# Nanobody design against an addiction module antitoxin

The target was an addiction module antitoxin from the Microgenomates group.

Target sequence: MKLNISRSAQKDLDRIENEVVLRISTKIYQLPQNPYPAGSQKLGGNKGYRIRISKYRVIYTIDKAGKLITITKVGHRKEVYR

Starting nanobody (both chains numbered sequentially): QVQLVESGGGLVQAGGSLRLSCVVSGSISSNNIMGWYRQAPGKQRELVAAILGSGTTYYVDSVKGRFTISKDNAKKTVYLQMNSLKPEDTADYFCNLVQRRLLVDAVWGQGTQVTVSS

Structure prediction before any mutation:
Amino acid sequence: MKLNISRSAQKDLDRIENEVVLRISTKIYQLPQNPYPAGSQKLGGNKGYRIRISKYRVIYTIDKAGKLITITKVGHRKEVYR
Amino acid sequence: QVQLVESGGGLVQAGGSLRLSCVVSGSISSNNIMGWYRQAPGKQRELVAAILGSGTTYYVDSVKGRFTISKDNAKKTVYLQMNSLKPEDTADYFCNLVQRRLLVDAVWGQGTQVTVSS
């Protein structure tokens, strides 16, 4: 599958410190080959999926027909749900 | 266009050392992250070490104290010095370059195999 990052998620990443970005990058690069990794959680209301990296959460959607994964939000666990 | 070429892999006995090199062709921005990832058969590709444009380094816990990432800006080369190698370090090692945090535009090398025999 292919990987995309929304403009909103890119802005999120730009505000996050480098050490956390490195940890997030590792998990994001694994999603094309493993879209439902251990610990992933489906979100209600067609909002996609969530993975946890330290105190941060990554929200993504899967378009199976287009073979595309889109990162839609990245943030601290309390902020990503708002 | 930017390209990455790794070299330095091979077969080595447990306890031995290898130095991997990654040569970059093309332009590199000051806001970059270069890293070494590895992938063992049947495993996910995982980060090993990274170095920022600033020179700040990061390591995963399993290699701290054994591996050293460094760079030579004049040669556009990033190195991974691997000491005290263990069979668990056996993998394909890939160089990665991310510029301006544009993760989907990351450049990858073709990889270099490291095999550590007991």

All structures and changes in binding were computed, not measured.

## CDR3 and its neighbours

Trial 1 made R100D+R101K. Binder Arg100 had no lasting contact, while Arg101 hydrogen-bonded to the target's Gln10, Asn18 and the backbone of Leu13 and Ile16. With this pair, the binder was predicted to bind far more tightly, and it became the current lead. Lys101 bonded to the target backbone at Asp14 and Ile16, where carbonyl oxygens would suit its positive tip, and lay against Val21. Asp100 only grazed the target. Neither replacement could be credited alone.

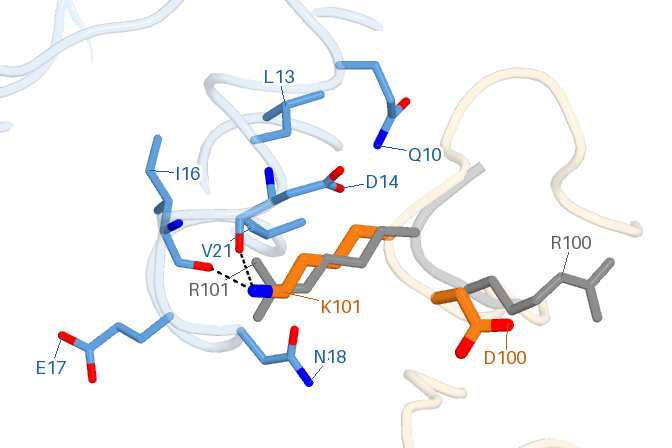
R101K and R100D near target Gln10, Asp14 and Ile16, with old side chains gray, new ones orange and target residues blue. In every panel, a dashed line is a polar contact in that particular model; the text follows the consensus of the predictions, so the two can differ.

Trial 2 made Y58H+K101I. Tyr58 had bonded to target Glu19 and rested on Leu22, and Lys101 had held the target backbone. The binder with both was predicted to underperform the current lead badly. No reliable pose emerged, perhaps because isoleucine cannot supply lysine's side-chain hydrogen bonds.

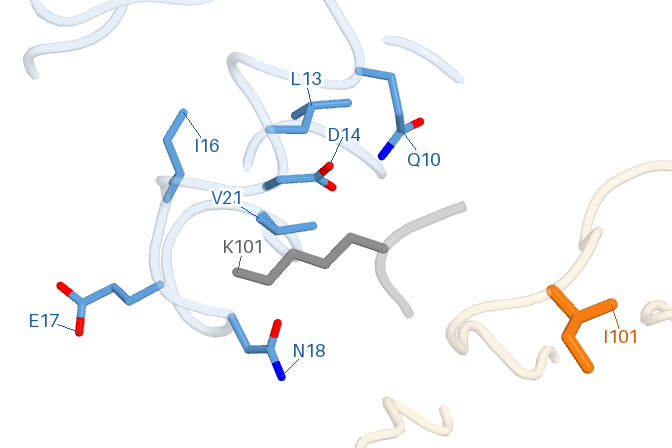
K101I laid onto the earlier pose, near target Asp14 and Ile16.

Trial 3 made I33S+L103F. Ile33 had touched target Asn18 and Leu22, while Leu103 sat among Ile5, Leu13, Val21, Ser25, Ile28 and Tyr29. The variant's predicted engagement faded sharply. Its pose was uncertain, but serine may have given up useful nonpolar contact, or phenylalanine may have crowded the pocket.

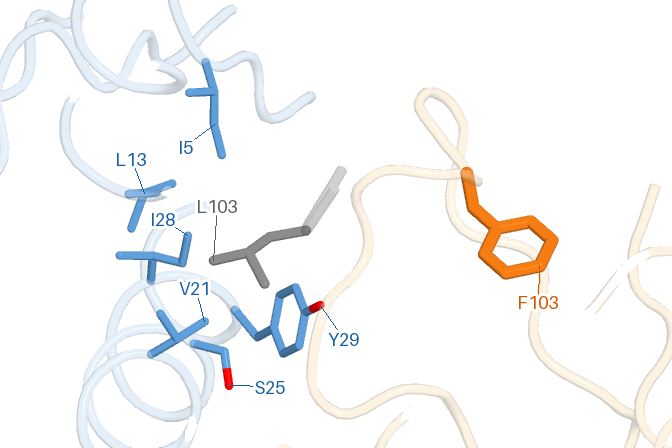
L103F laid onto the earlier pose, among target Ile5, Leu13, Ile28 and Tyr29.

Trial 4 made L102R alone, where leucine had rested on target Gln10. With L102R, the binder was predicted to bind more tightly and became the current lead. Arginine merely brushed Gln10, so contacts did not explain the gain. A charged side chain may suit this polar spot.

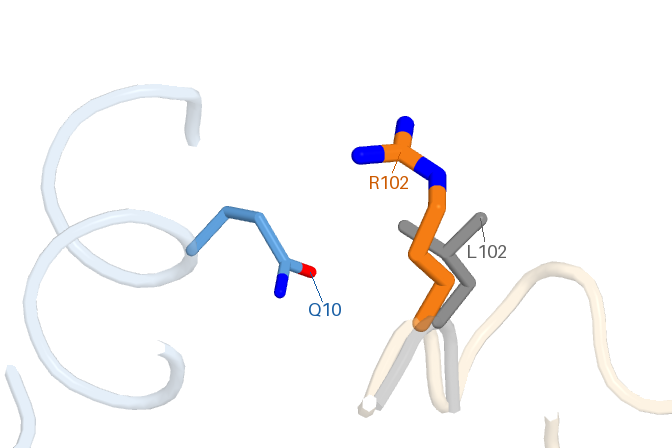
L102R beside target Gln10.

Trial 5 made N31S+K101T. Asn31 had bonded to target Asn18, and Lys101 to the backbone of Asp14 and Ile16. This binder underperformed the current lead in the prediction. Ser31 kept its bond, and Thr101 bonded to target Gln10 and Asp14, but was probably too short to reach the backbone as lysine had.

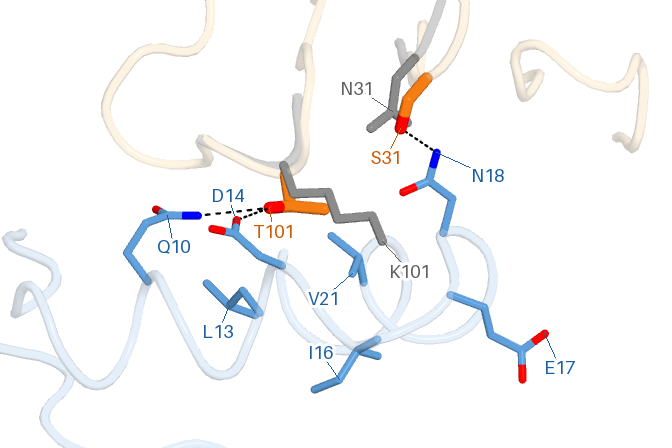
K101T and N31S near target Gln10, Asp14 and Asn18.

## The target helix around Leu22

Trial 6 made Y58T+V98Y. Tyr58 had contacted target Glu19 and Leu22, while Val98 skimmed Tyr29. The variant's predicted engagement remained about steady, and the current lead stayed. Thr58 nearly lost contact, but Tyr98 reached target Val21 and bonded to Leu22's backbone, so a loss and a gain may have cancelled.

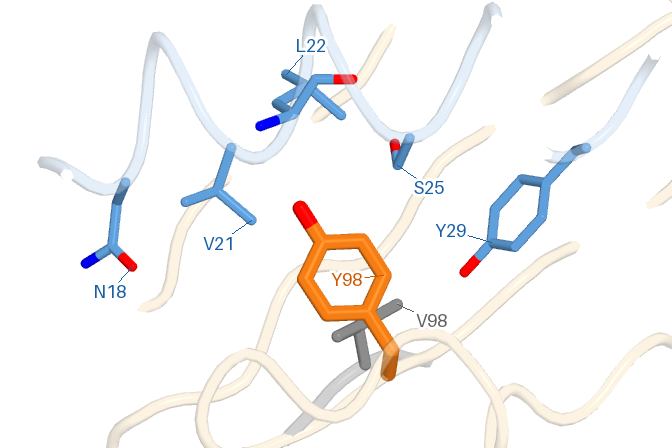
V98Y near target Val21, Leu22 and Tyr29.

Trial 7 made N32Q+K101F. Asn32 had grazed target Asn18, and Lys101 had gripped the backbone at Asp14 and Ile16. With these replacements, the binder was predicted to bind far less tightly. The pose shifted, Gln32 found no partner, and Phe101 entered the target's nonpolar patch around Ile5, Leu13 and Tyr29. That packing apparently did not make up for the lost bonds.

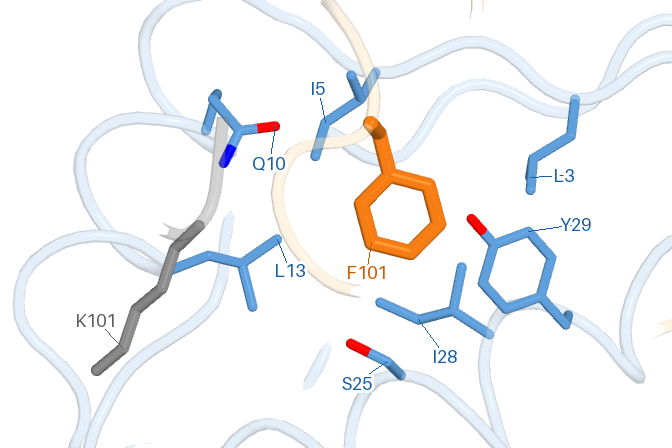
K101F near target Ile5, Leu13 and Tyr29, with the old binder laid onto the new pose.

Trial 8 made L52Y+A106Y. Leu52 had leaned on target Asn18, and Ala106 had skimmed Tyr29. The binder with both tyrosines was predicted to underperform the current lead. Tyr52 reached target Leu22 and bonded to Asn18's backbone, while Tyr106 met Tyr29. However, binder Asn31 and Ile33 lost Asn18, and Lys101 lost its Gln10 bond, suggesting that the bulky rings displaced existing contacts.

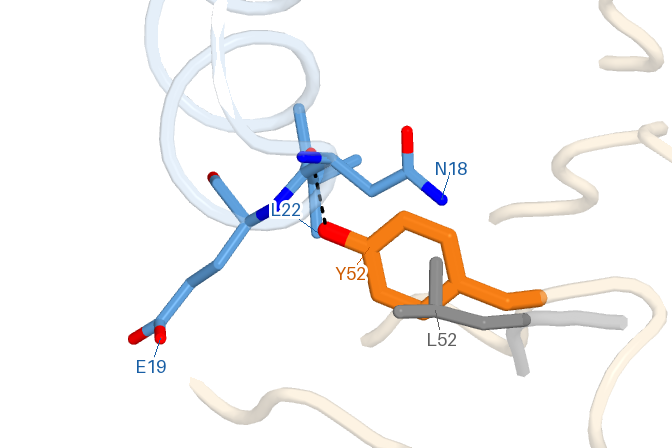
L52Y beside target Asn18, Glu19 and Leu22.

Trial 9 made N31G+L52I+Y58P+V104S. Asn31 and Leu52 had contacted target Asn18, Tyr58 had contacted Glu19 and Leu22, and Val104 had covered the Leu3–Ile5 strand. The variant's predicted engagement faded. Ile52 added target Glu19, but Gly31 lost contact, Pro58 kept only Leu22, and Ser104 only Asn4. Lost hydrogen bonds and thinner strand packing could each have contributed.

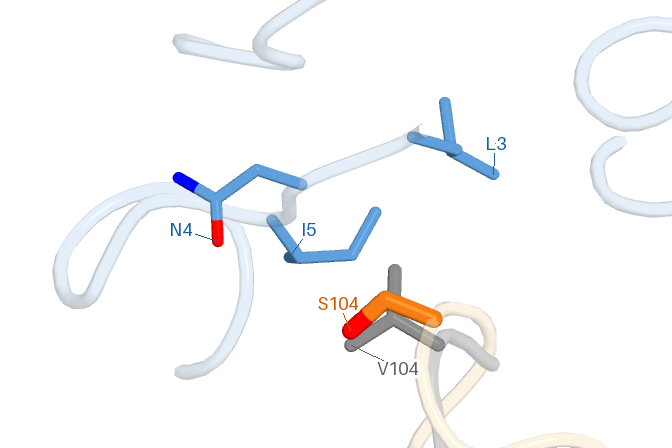
V104S against target Leu3, Asn4 and Ile5.

Trial 10 made I33L+Y58D+V98I+D100Y. Ile33 had touched target Asn18, Val21 and Leu22, and Tyr58 had contacted Glu19 and Leu22. Val98 had grazed Tyr29, and Asp100 Gln10 and Asp14. With this set, the binder was predicted to bind much less tightly. Asp58 formed a salt bridge with target Arg23, Ile98 met Tyr29, and Tyr100 stayed marginal. Leu33 kept only Asn18, and binder Leu103 lost Val21 and Ile28, so poorer nonpolar packing may have outweighed the gains.

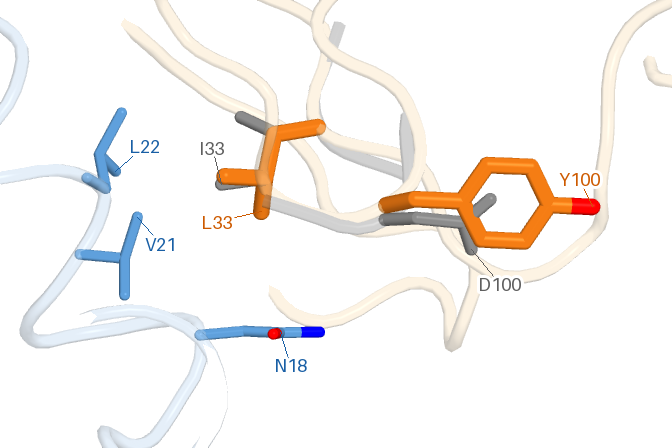
I33L and D100Y, with target Asn18, Val21 and Leu22.

## CDR2 and the target's Glu19 and Arg23

Trial 11 made N32Y+L52I+T56S+Y58D. Asn32 had grazed target Asn18, Leu52 had rested on it, Thr56 had no lasting contact, and Tyr58 had contacted Glu19 and Leu22. This binder was predicted to outbind the current lead and replaced it. Ile52 spanned target Asn18, Glu19 and Leu22, while Ser56 and the unchanged Ser54 bonded to Glu19. Asp58 paired with target Arg23 and bonded to Thr26, and Tyr32 made no lasting contact. Since L52I and Y58D had each appeared in poorer variants, the gain probably depended on the combination.

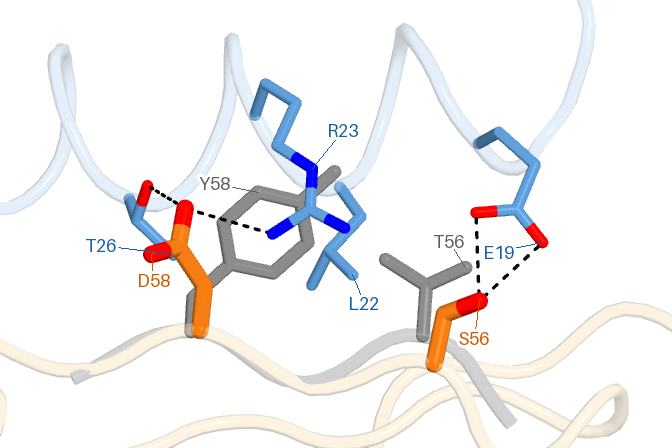
Y58D and T56S near target Glu19, Arg23 and Thr26, with the old binder laid onto the new pose.

Trial 12 made I52S alone, replacing the side chain that lay across target Asn18, Glu19 and Leu22. The variant's predicted engagement fell steeply. Serine scarcely reached Leu22, and binder Thr57 lost its backbone bond to target Arg23. Isoleucine's nonpolar bulk probably helped seat the whole loop.

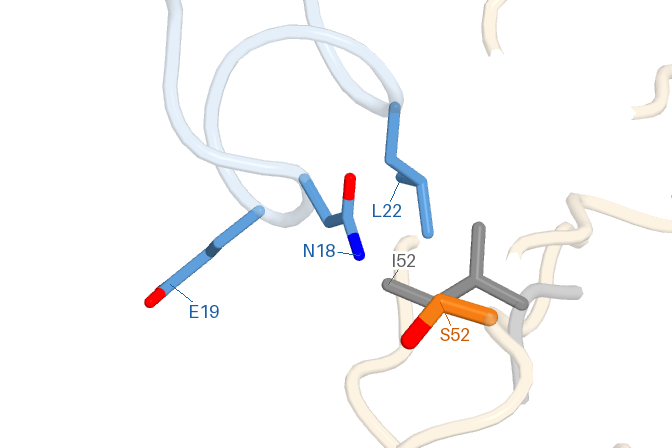
I52S beside target Asn18, Glu19 and Leu22.

## CDR3 at the target's Gln10 and nonpolar pocket

Trial 13 made R102D alone, where arginine now rested on target Gln10. With R102D, the binder was predicted to bind far less tightly. Aspartate only brushed Gln10, and binder Ser54 lost its bond to target Glu19. Local contacts explained little, but together with trial 4, the result suggested a preference for positive charge rather than any charge.

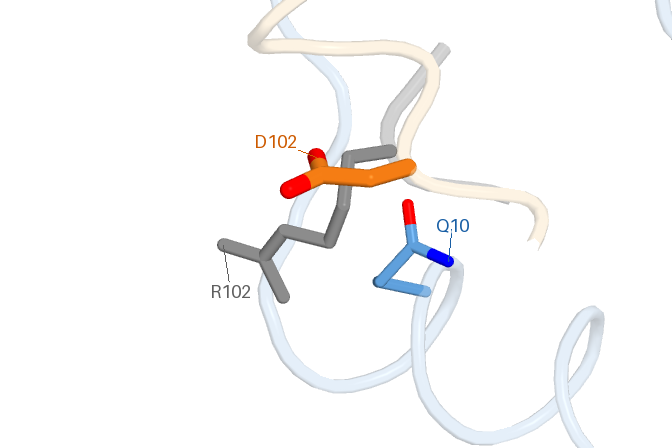
R102D beside target Gln10.

Trial 14 made T57A+K101R. Thr57 had bonded through its backbone to target Arg23, and Lys101 to the backbone of Asp14 and Ile16. The binder with both roughly matched the current lead in the prediction and was not carried forward. Ala57 kept the bond, which needed no side chain. Arg101 bonded to target Asn18 and the backbone of Leu13 and Ile16, suggesting that either long, basic residue could serve.

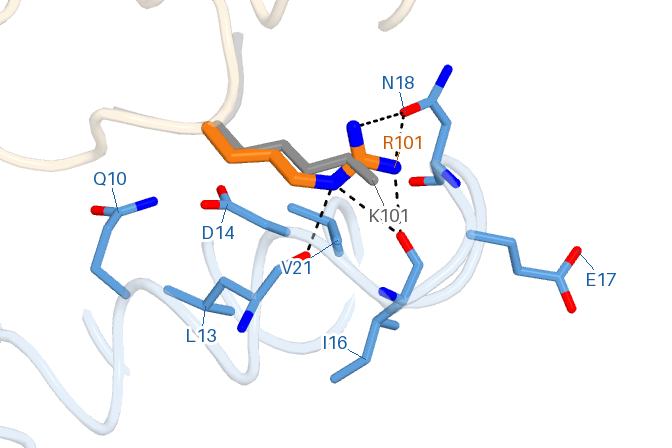
K101R near target Leu13, Ile16 and Asn18.

Trial 15 made S54D+R102L. Ser54 had bonded to target Glu19, and Arg102 had rested on Gln10. The variant's predicted engagement dropped sharply. Leu102 still touched Gln10, but Asp54 lost contact, plausibly repelled by Glu19's negative charge. Restoring leucine also undid the replacement favored in trial 4, so both may have contributed.

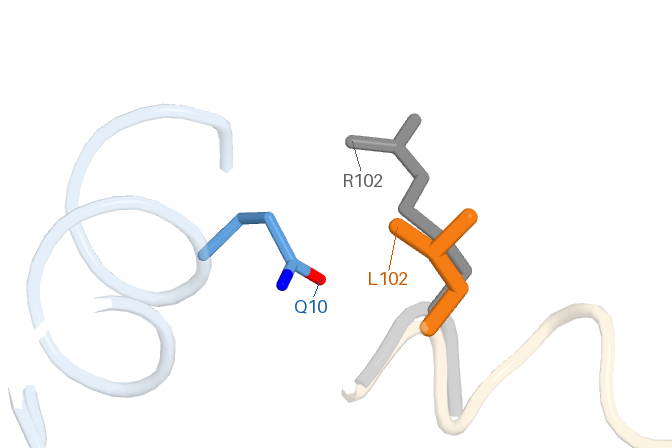
R102L beside target Gln10.

Trial 16 made I52T+T57I+V98K+L103K. Ile52 had spanned target Asn18, Glu19 and Leu22, Thr57 had bonded to Arg23, Val98 had skimmed Tyr29, and Leu103 had filled the nonpolar pocket. With these four, the binder was predicted to bind much less tightly. The pose shifted: Thr52 bonded to target Glu19, Ile57 kept the Arg23 bond, and Lys98 paired with Asp14. Lys103 left the pocket, probably because burying a charge is costly, and binder Lys101 lost its bonds to target Gln10 and Asp14.

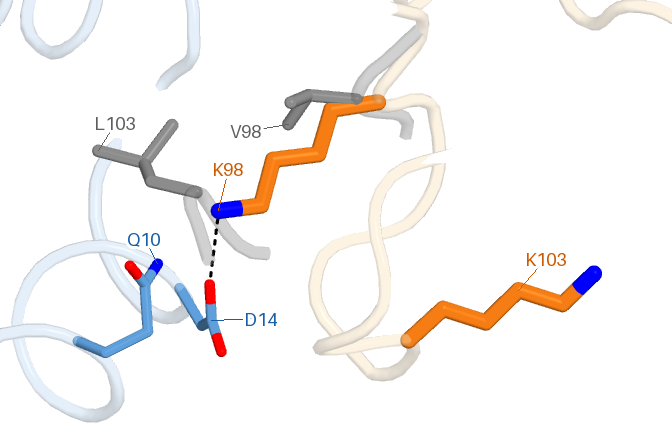
L103K and V98K with target Gln10 and Asp14, the old binder laid onto the new pose.

Trial 17 made A50Q+V98M+K101T+L103M. Ala50 had grazed target Leu22 and Thr26, and Val98 Tyr29, while Lys101 held the target backbone and Leu103 the pocket. This binder was predicted to fall far short of the current lead. No dependable pose emerged, though altering both CDR3 anchors at once was a plausible cause.

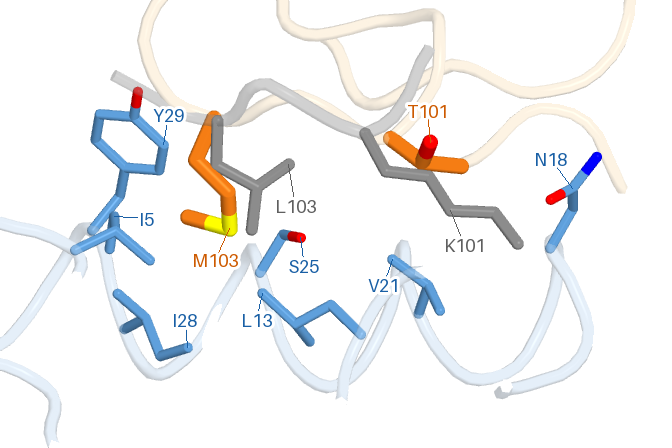
L103M and K101T, with target Ile5, Leu13, Val21 and Tyr29.

## The whole interface

The best design came from trial 11 and carried N32Y+L52I+T56S+Y58D+R100D+R101K+L102R. It had a confidently modelled interface and was predicted to bind far better than the starting nanobody.

Its sequence: QVQLVESGGGLVQAGGSLRLSCVVSGSISSNYIMGWYRQAPGKQRELVAAIIGSGSTDYVDSVKGRFTISKDNAKKTVYLQMNSLKPEDTADYFCNLVQDKRLVDAVWGQGTQVTVSS

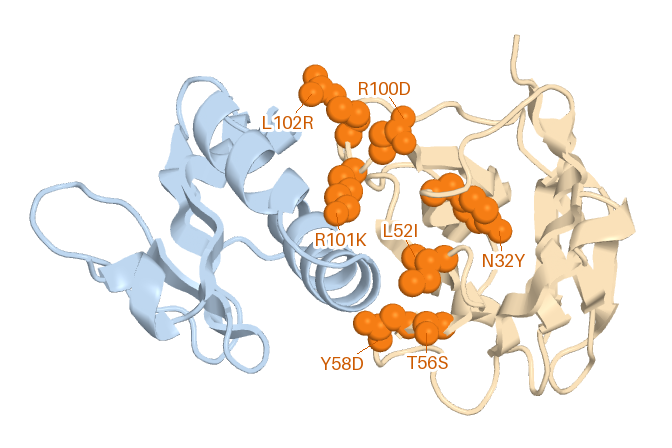
The final complex, with the target pale blue, the binder pale orange and side chains that differ from the start as orange spheres.

In CDR3, the predictions favored a long, basic residue at binder position 101 to reach the target backbone around Ile16, and arginine at 102 beside target Gln10. They also favored keeping Leu103 in the pocket formed by target Ile5, Leu13, Ser25 and Tyr29, and Val104 on the adjoining strand.

Along the target's Leu22 helix, they favored medium-sized nonpolar side chains at binder positions 33 and 52. The best design combined these with serines at 54 and 56 facing target Glu19, and aspartate at 58 facing Arg23.

The clearest things to avoid were serine at binder position 52 and aspartate at 102, each tested alone. Variants with an uncharged residue at 101, any tested replacement of Leu103, or an acid at 54 also fared poorly in the predictions, though always alongside other replacements. New salt bridges and aromatic contacts did not rescue designs that had lost their existing anchors.